# Nanobody substitutions against a phage tail assembly chaperone

The target is a tail assembly chaperone from Caudoviricetes, the tailed bacteriophages, and the sequence may cover just one domain. The binder is a nanobody that meets a mostly helical site.

Target sequence: MTEYAPMLPGFEAPKTGMSKLEQRCSQHLVMLQDLGLLKDQDQVMAQLVMDLAHAVALSAAAGKAAGTALAVKPLMEALDKLPKPATEDAFAKMMQEAGLVG

Starting nanobody: EVQLVESGGGLVQPGGSLRLSCAASGSTDSINRKAWYRQAPGKGRELVAGITSSGKTKYADSVKGRFTISRDNAKNTLYLQMNSLRPEDTAVYYCAFIQVFWGYPESIEYWGQGTLVTVSS

Predicted starting complex, target first:
Amino acid sequence: MTEYAPMLPGFEAPKTGMSKLEQRCSQHLVMLQDLGLLKDQDQVMAQLVMDLAHAVALSAAAGKAAGTALAVKPLMEALDKLPKPATEDAFAKMMQEAGLVG
Amino acid sequence: EVQLVESGGGLVQPGGSLRLSCAASGSTDSINRKAWYRQAPGKGRELVAGITSSGKTKYADSVKGRFTISRDNAKNTLYLQMNSLRPEDTAVYYCAFIQVFWGYPESIEYWGQGTLVTVSS
């Protein structure tokens, strides 16, 4: 096994340990980018989505229900502000698979 | 995680056709790029054709109009139809299922073992 340098500060996303929520959010953003829907003005919101998804994952893994709950609503609001694909079913399905339905 | 097995390679005359298949096993829910690469002797591995989760395709200039990438999501299988084959298409062809991440340069890549295509008279 190759020894690796320590993770860079501020970008310590786990390569193989990304939560399901983070993976689903990333997949959604990649899909929007592939469809040409993710404009320059959306870049900050897209980054916010990934940061919030990470925060939810960390809080949930630490058993911090209050921290988790505080991040979910801003995450849902950020997701809602992204461009929408042509089919509402694609967005709704992503929300279900990420565990945000309810 | 994901295991990939290519098939369909072989020896073919110039102008001939082959269809490569790549059967995937394991969970592919997170895969957002599927592609065929090739590596000719003494050369680096190069992209031949790719398809995104939204169905958008991309082809190397050298194969445009001759090769077609397609997928069957129900069978979890990726295909490469190769028509009008030329001697310079001779290479080992690799199937790749890739998860790219928005905002990160790193990806998770699953590779098959490769299937040899030889185009010769």

Numbering is sequential along each chain rather than by an antibody scheme. The site centers on the helix carrying target S26, Q27, V30 and D34, with loop residues and a second helix alongside. At the start, the nanobody's CDR1 hydrogen-bonds to target Q27 and forms a salt bridge from R33 to target D34, CDR2 rests against that same aspartate, and CDR3 packs through V100, F101 and W102.

All structures and outcomes here are computed, not measured. Each mutant is built on and compared with the reference, the best design up to that point.

## Y104->R

With Y104->R in CDR3, predicted affinity increases. The tyrosine has no stable contact, whereas arginine hydrogen-bonds to the backbone of target T16 and packs against target M18. The pose shifts, and binder I108 also reaches target T16. A long, flexible hydrogen-bond donor plausibly suits this loop's exposed backbone. The mutant becomes the reference.

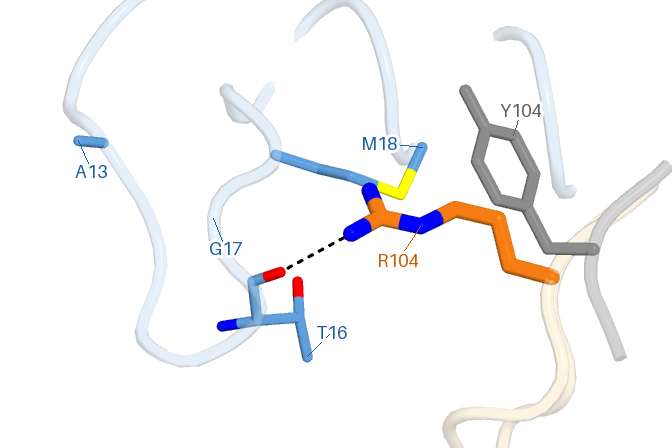
Y104->R near target T16 and M18, with the old side chain gray, the new one orange and target residues blue. Here and below, any dashes link polar atoms that lie close in one sampled model; the text goes by what most predictions agree on, which may be fewer bonds.

## F101->P/W102->Y

The CDR3 pair F101->P/W102->Y is predicted to diminish binding sharply, and no reliable pose emerges. In the reference, F101 lies against target T16, M18, Q23 and S26, while W102 hydrogen-bonds to target S26 through backbone and packs on target L29, L38, A46 and M50. Proline may distort the loop, but this mutant cannot separate the two substitutions.

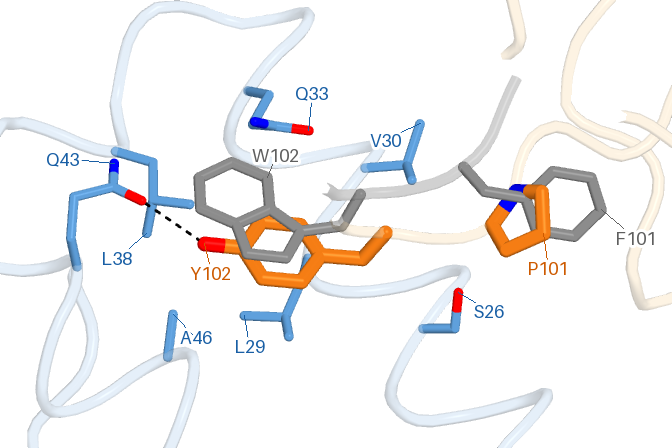
F101->P/W102->Y with target S26, L29, V30 and L38.

## F101->S

Predicted affinity decreases with F101->S. Serine only grazes target M18, S26 and V30, and binder R104 and I108 both lose hold of target T16. The phenyl ring probably supplies packing and supports the neighboring part of CDR3.

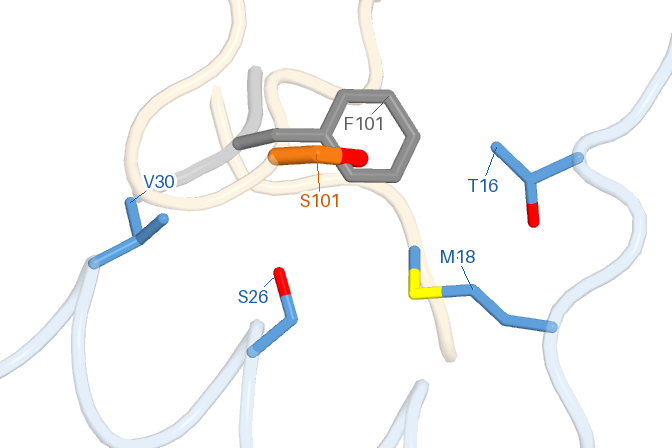
F101->S near target T16, M18 and S26, with the old binder laid onto the new pose.

## N32->H

For N32->H in CDR1, the predicted effect is negative. Asparagine packs against target V30, and the bulkier ring may not fit there. The mutant cannot be placed with confidence, so that explanation is tentative.

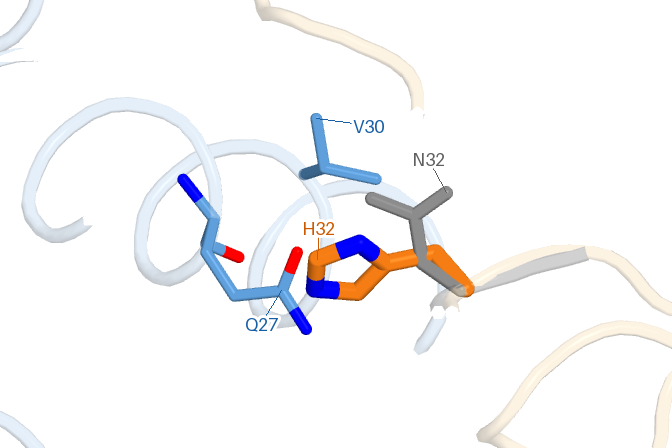
N32->H beside target Q27 and V30, with the mutant laid onto the reference pose.

## S30->L

S30->L in CDR1 is expected to enhance affinity. Serine merely brushes target Q27, while leucine packs against target R24, presumably along the nonpolar part of its side chain. Binder D29 also gains a salt bridge to target R24, and binder Q99 a hydrogen bond to target Q23. This is the new reference.

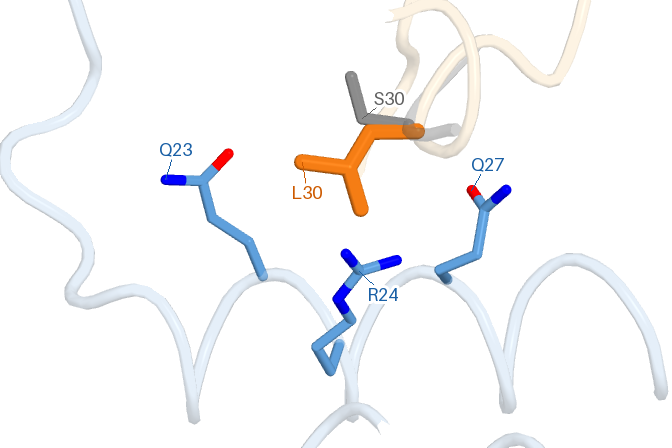
S30->L near target Q23, R24 and Q27, with the old binder laid onto the new pose.

## W102->Y

W102->Y alone leaves predicted affinity about the same. Tyrosine keeps the backbone hydrogen bond to target S26 and the packing on target L29, Q33, L38 and A46. It stops packing on target S26 and hydrogen-bonds to target Q43, which tryptophan only leans on. Either ring seems adequate, which casts suspicion on proline in the earlier pair. The reference keeps W102.

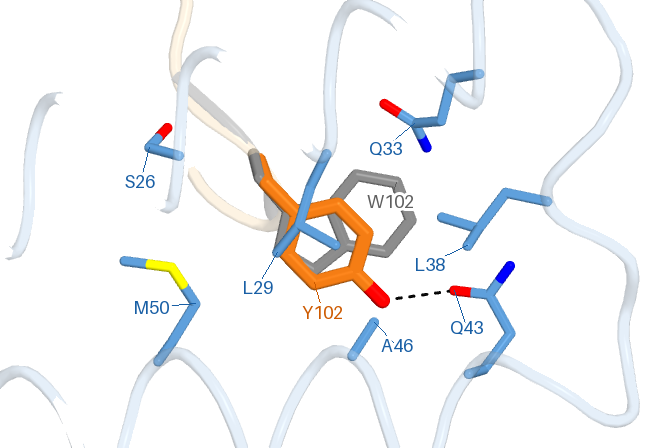
W102->Y among target L29, Q33, L38, Q43 and A46.

## S54->A

The predicted effect of S54->A in CDR2 is neutral. Serine packs on target L35, and alanine touches target D34 as well. The hydroxyl appears dispensable, but a methyl group probably buries too little to matter. The reference is unchanged.

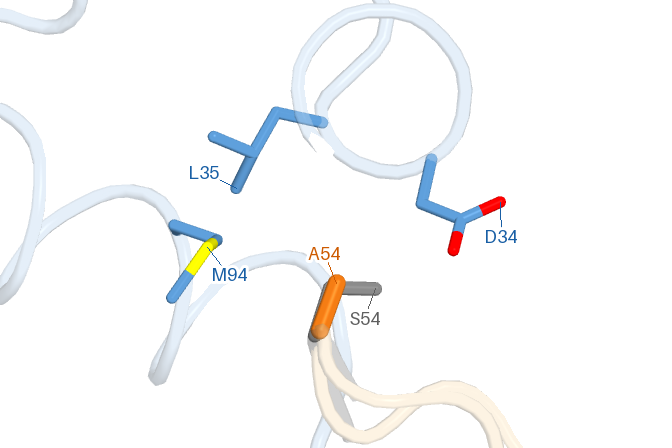
S54->A beside target D34 and L35, with the old binder laid onto the new pose.

## E109->Y

Predicted affinity holds level with E109->Y in CDR3. Neither side chain contacts the target consistently. Binder W102 trades packing on target S26, Q33 and Q43 for target Q47 and M50, apparently an even exchange. The substitution is not kept.

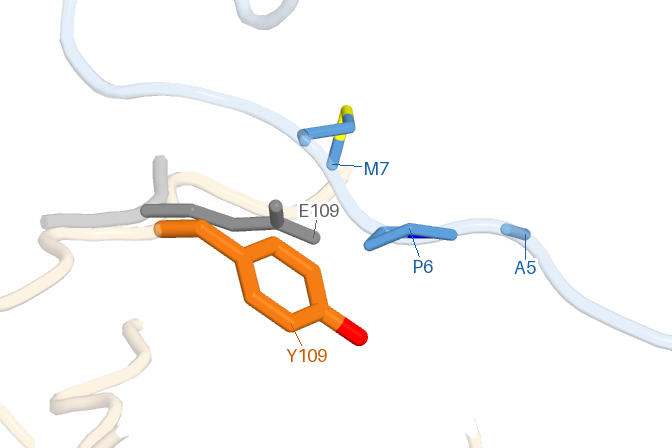
E109->Y with target A5, P6 and M7.

## E109->T

E109->T is not expected to change affinity appreciably. Threonine also makes no lasting contact, and binder W102 makes the same trade, now with a hydrogen bond to target Q33. Acidic, aromatic and small polar residues fare alike, suggesting that position 109 contributes little. E109 stays.

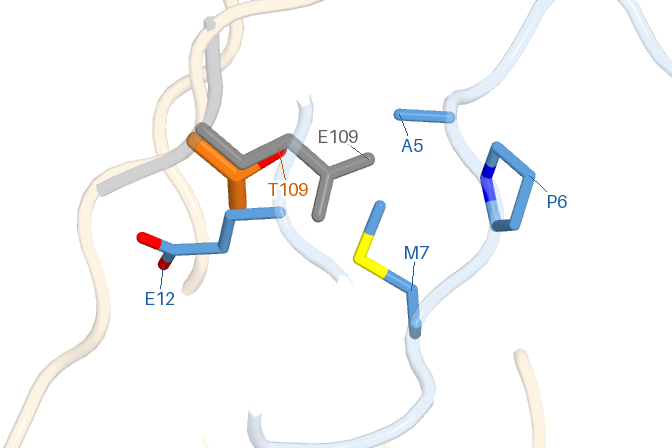
E109->T with target A5, P6, M7 and E12.

## K58->G

K58->G in CDR2 is expected to reduce affinity. Neither residue has a stable target contact, so direct contacts do not explain the loss. The pose shifts, perhaps because glycine loosens the backbone supporting CDR2.

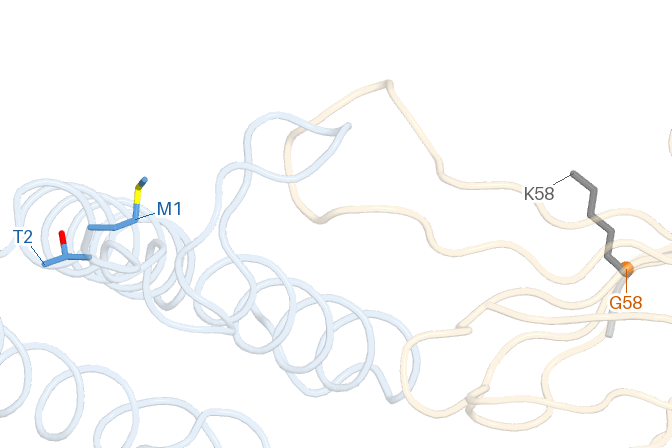
K58->G with target M1 and T2.

## S54->V/W102->Y

Together, S54->V/W102->Y are predicted to boost binding. Valine packs on target D34 and L35, where serine reaches only the leucine. Tyrosine again hydrogen-bonds to target S26 and Q43, and here adds target M50 to its packing.

Since W102->Y alone is neutral, the gain probably comes from valine, which offers more nonpolar surface than alanine, or from the combination. Valine is not tested alone. Both substitutions enter the reference.

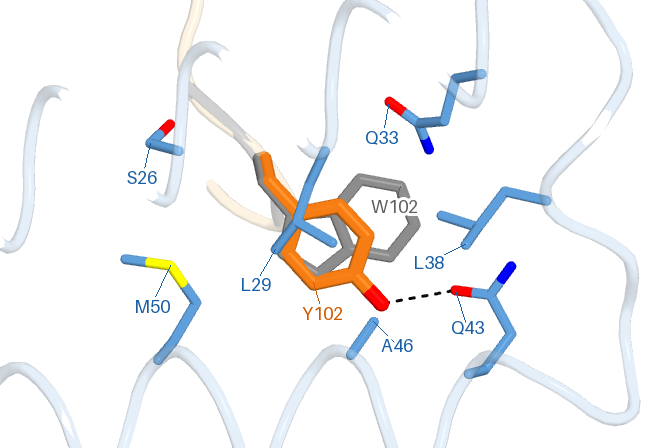
The W102->Y part of the pair, with target S26, L29, Q43 and M50.

## F101->W

With F101->W, the predicted effect is negative. Phenylalanine packs on target M18 in this reference, and tryptophan extends to target T16 and Q23 too. However, binder N32 loses its hydrogen bond to target Q27, and binder Y102 loses target M50. The larger ring may gain its contacts by unsettling others.

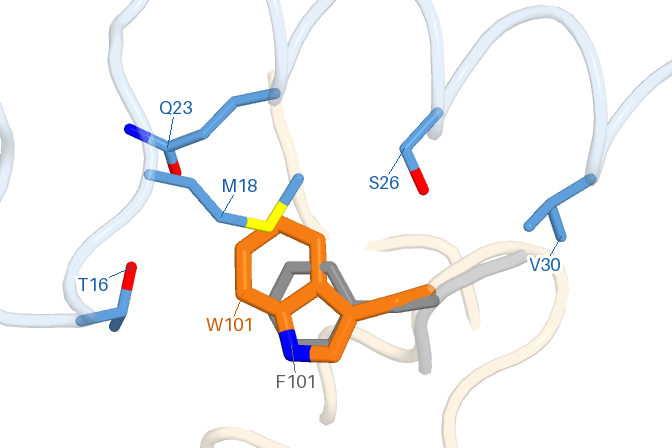
F101->W near target T16, M18 and Q23.

## N32->V

Predicted affinity decreases steeply with N32->V. Valine still packs on target Q27 and V30, but cannot make asparagine's hydrogen bond to that glutamine. New packing of binder Y102 on target S26 does not compensate. Taken with the histidine mutant, this suggests that the position needs both compact size and a polar group.

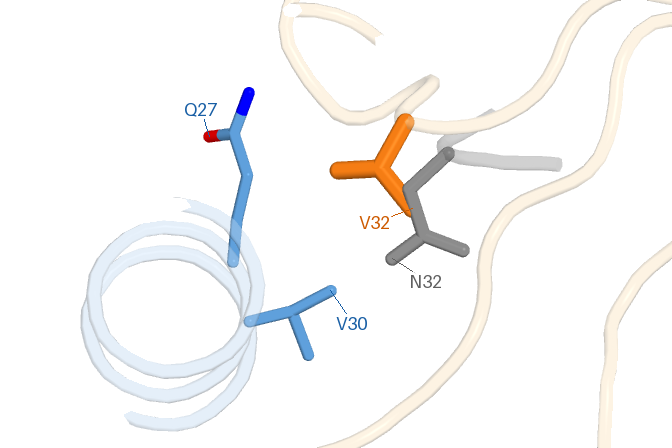
N32->V against target Q27 and V30.

## V54->F/Y102->T

V54->F/Y102->T is expected to reduce affinity greatly, and the model finds no convincing pose. Phenylalanine might crowd target D34 and L35, where valine sits, while threonine removes the ring that spans target L29, L38 and M50. This mutant does not show how much each contributes.

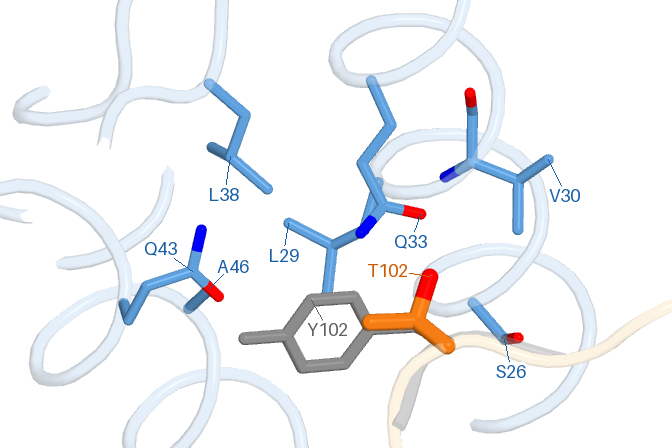
The Y102->T part of the pair near target L29, L38 and Q43, with the mutant laid onto the reference pose.

## F101->G/R104->Q

The predicted effect of F101->G/R104->Q is strongly negative. Both original residues pack on target M18, whereas glycine only skims target S26 and V30 and glutamine has no stable partner. Binder N32 and V100 also lose target V30, and binder Q99 loses its hydrogen bond to target Q23. The disruption is widespread and cannot be assigned to either substitution.

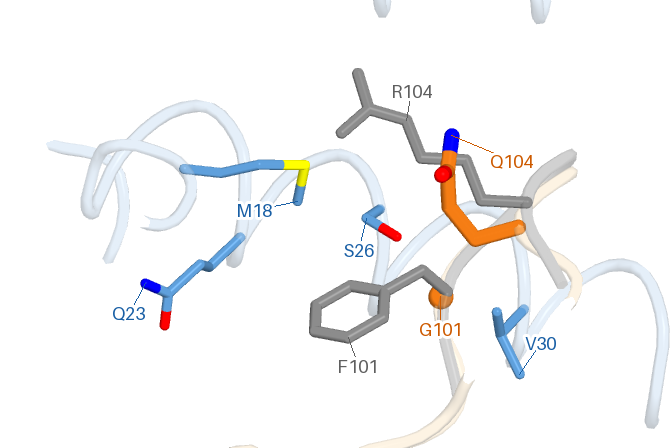
F101->G/R104->Q with target M18, Q23, S26 and V30.

## F101->K

F101->K is predicted to diminish binding. Lysine still packs on target M18, and binder Y102 gains packing on target S26, so the contacts alone do not account for the drop. A flexible, charged chain is probably a poor substitute for a rigid nonpolar ring beside methionine.

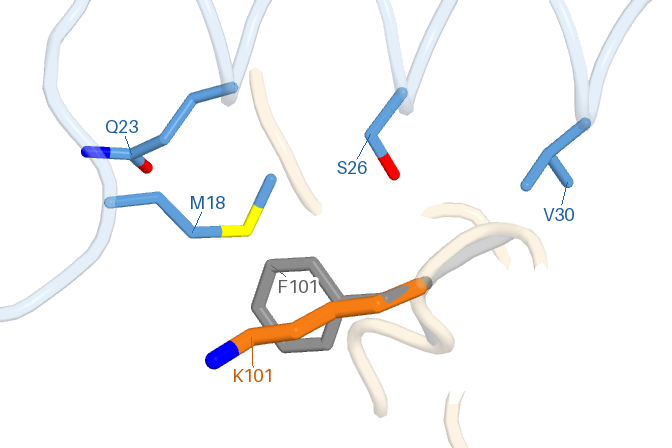
F101->K near target M18, Q23 and S26.

## Y102->T

On its own, Y102->T brings a large decrease in predicted affinity. Threonine keeps the backbone hydrogen bond to target S26 and packs there and on target L29 and M50. It loses target Q33, L38 and A46, along with the hydrogen bond to target Q43. It seems too short to fill this patch, which could be enough to explain the earlier result with V54->F.

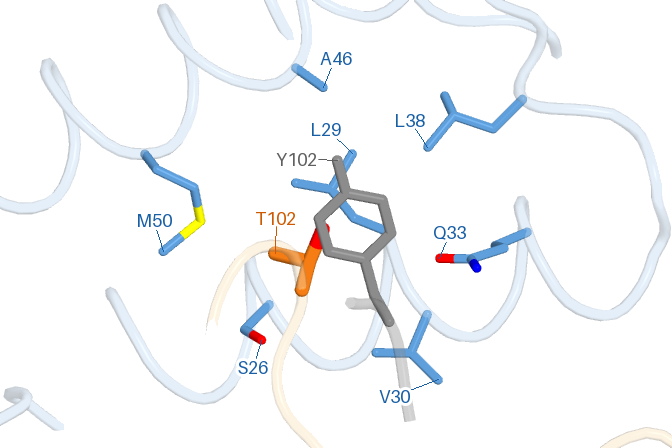
Y102->T among target S26, L29, L38, A46 and M50.

## V100->Y

Predicted affinity decreases with V100->Y in CDR3. Tyrosine packs on target V30 just as valine does, gaining no partner, while binder Y102 loses target M50. The extra bulk may nudge the loop out of place.

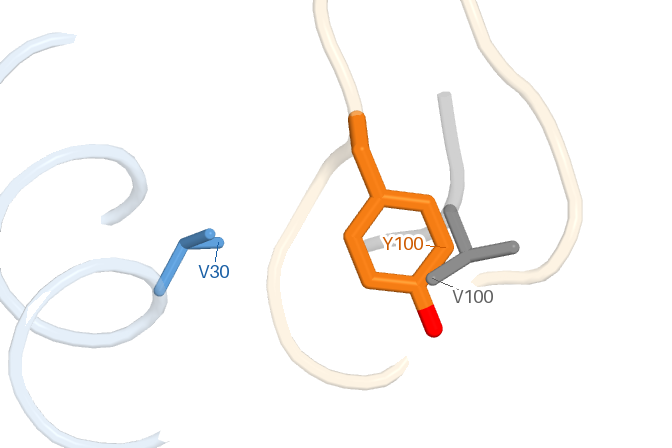
V100->Y beside target V30.

## S53->H

S53->H in CDR2 has no clear effect on predicted affinity. Serine hardly reaches target D34, while histidine packs on target V30 and M31. Partly burying a polar ring may cost about as much as the packing gains. The reference keeps S53.

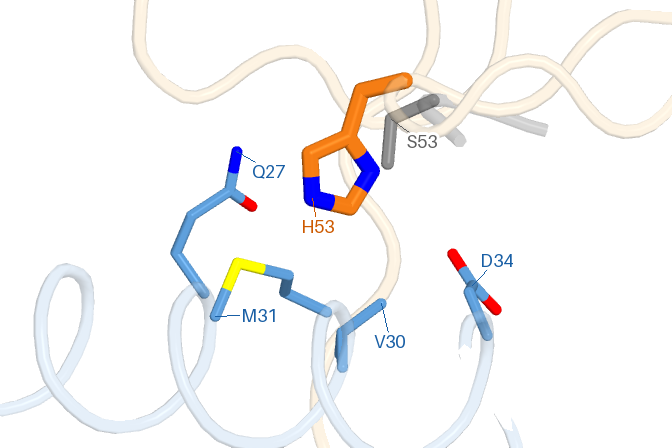
S53->H near target V30, M31 and D34.

## The best design and what the target favors

The best design carries S30->L/S54->V/W102->Y/Y104->R. Its predicted affinity is far above that of the starting nanobody, and its modelled interface is moderately confident.

Final nanobody: EVQLVESGGGLVQPGGSLRLSCAASGSTDLINRKAWYRQAPGKGRELVAGITSVGKTKYADSVKGRFTISRDNAKNTLYLQMNSLRPEDTAVYYCAFIQVFYGRPESIEYWGQGTLVTVSS

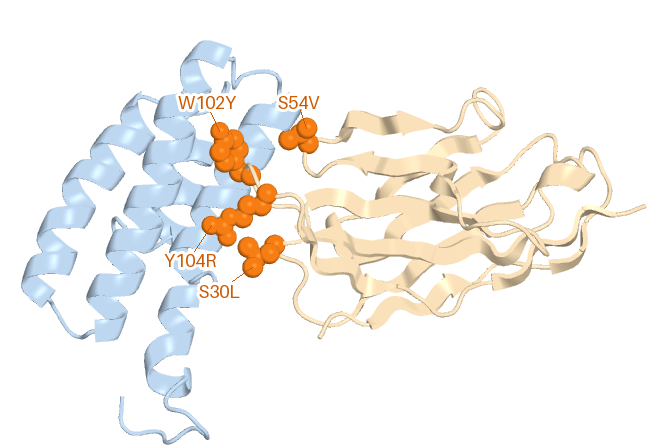
The final complex, with the target pale blue, the binder pale orange and the side chains that differ from the start as orange spheres.

In CDR3, the predictions favor an aromatic residue at 102, tyrosine or tryptophan, covering the patch around target L29, L38 and A46. Target M18 is best met by phenylalanine at 101 and arginine at 104, and target V30 by a compact valine at 100.

In CDR1, they favor leucine at 30 against target Q23 and R24, and asparagine at 32 to hydrogen-bond with target Q27. In CDR2, valine at 54 suits target D34 and L35, at least alongside Y102. The modelled salt bridges from binder D29 to target R24 and from binder R33 to target D34 complete the interface, though neither is tested by substitution.

The predictions argue against shrinking 102 to threonine, making 101 smaller, larger or charged, adding bulk at 100, placing histidine or valine at 32, and putting glycine at 58. Positions 53 and 109 tolerate the substitutions tried, with no predicted gain.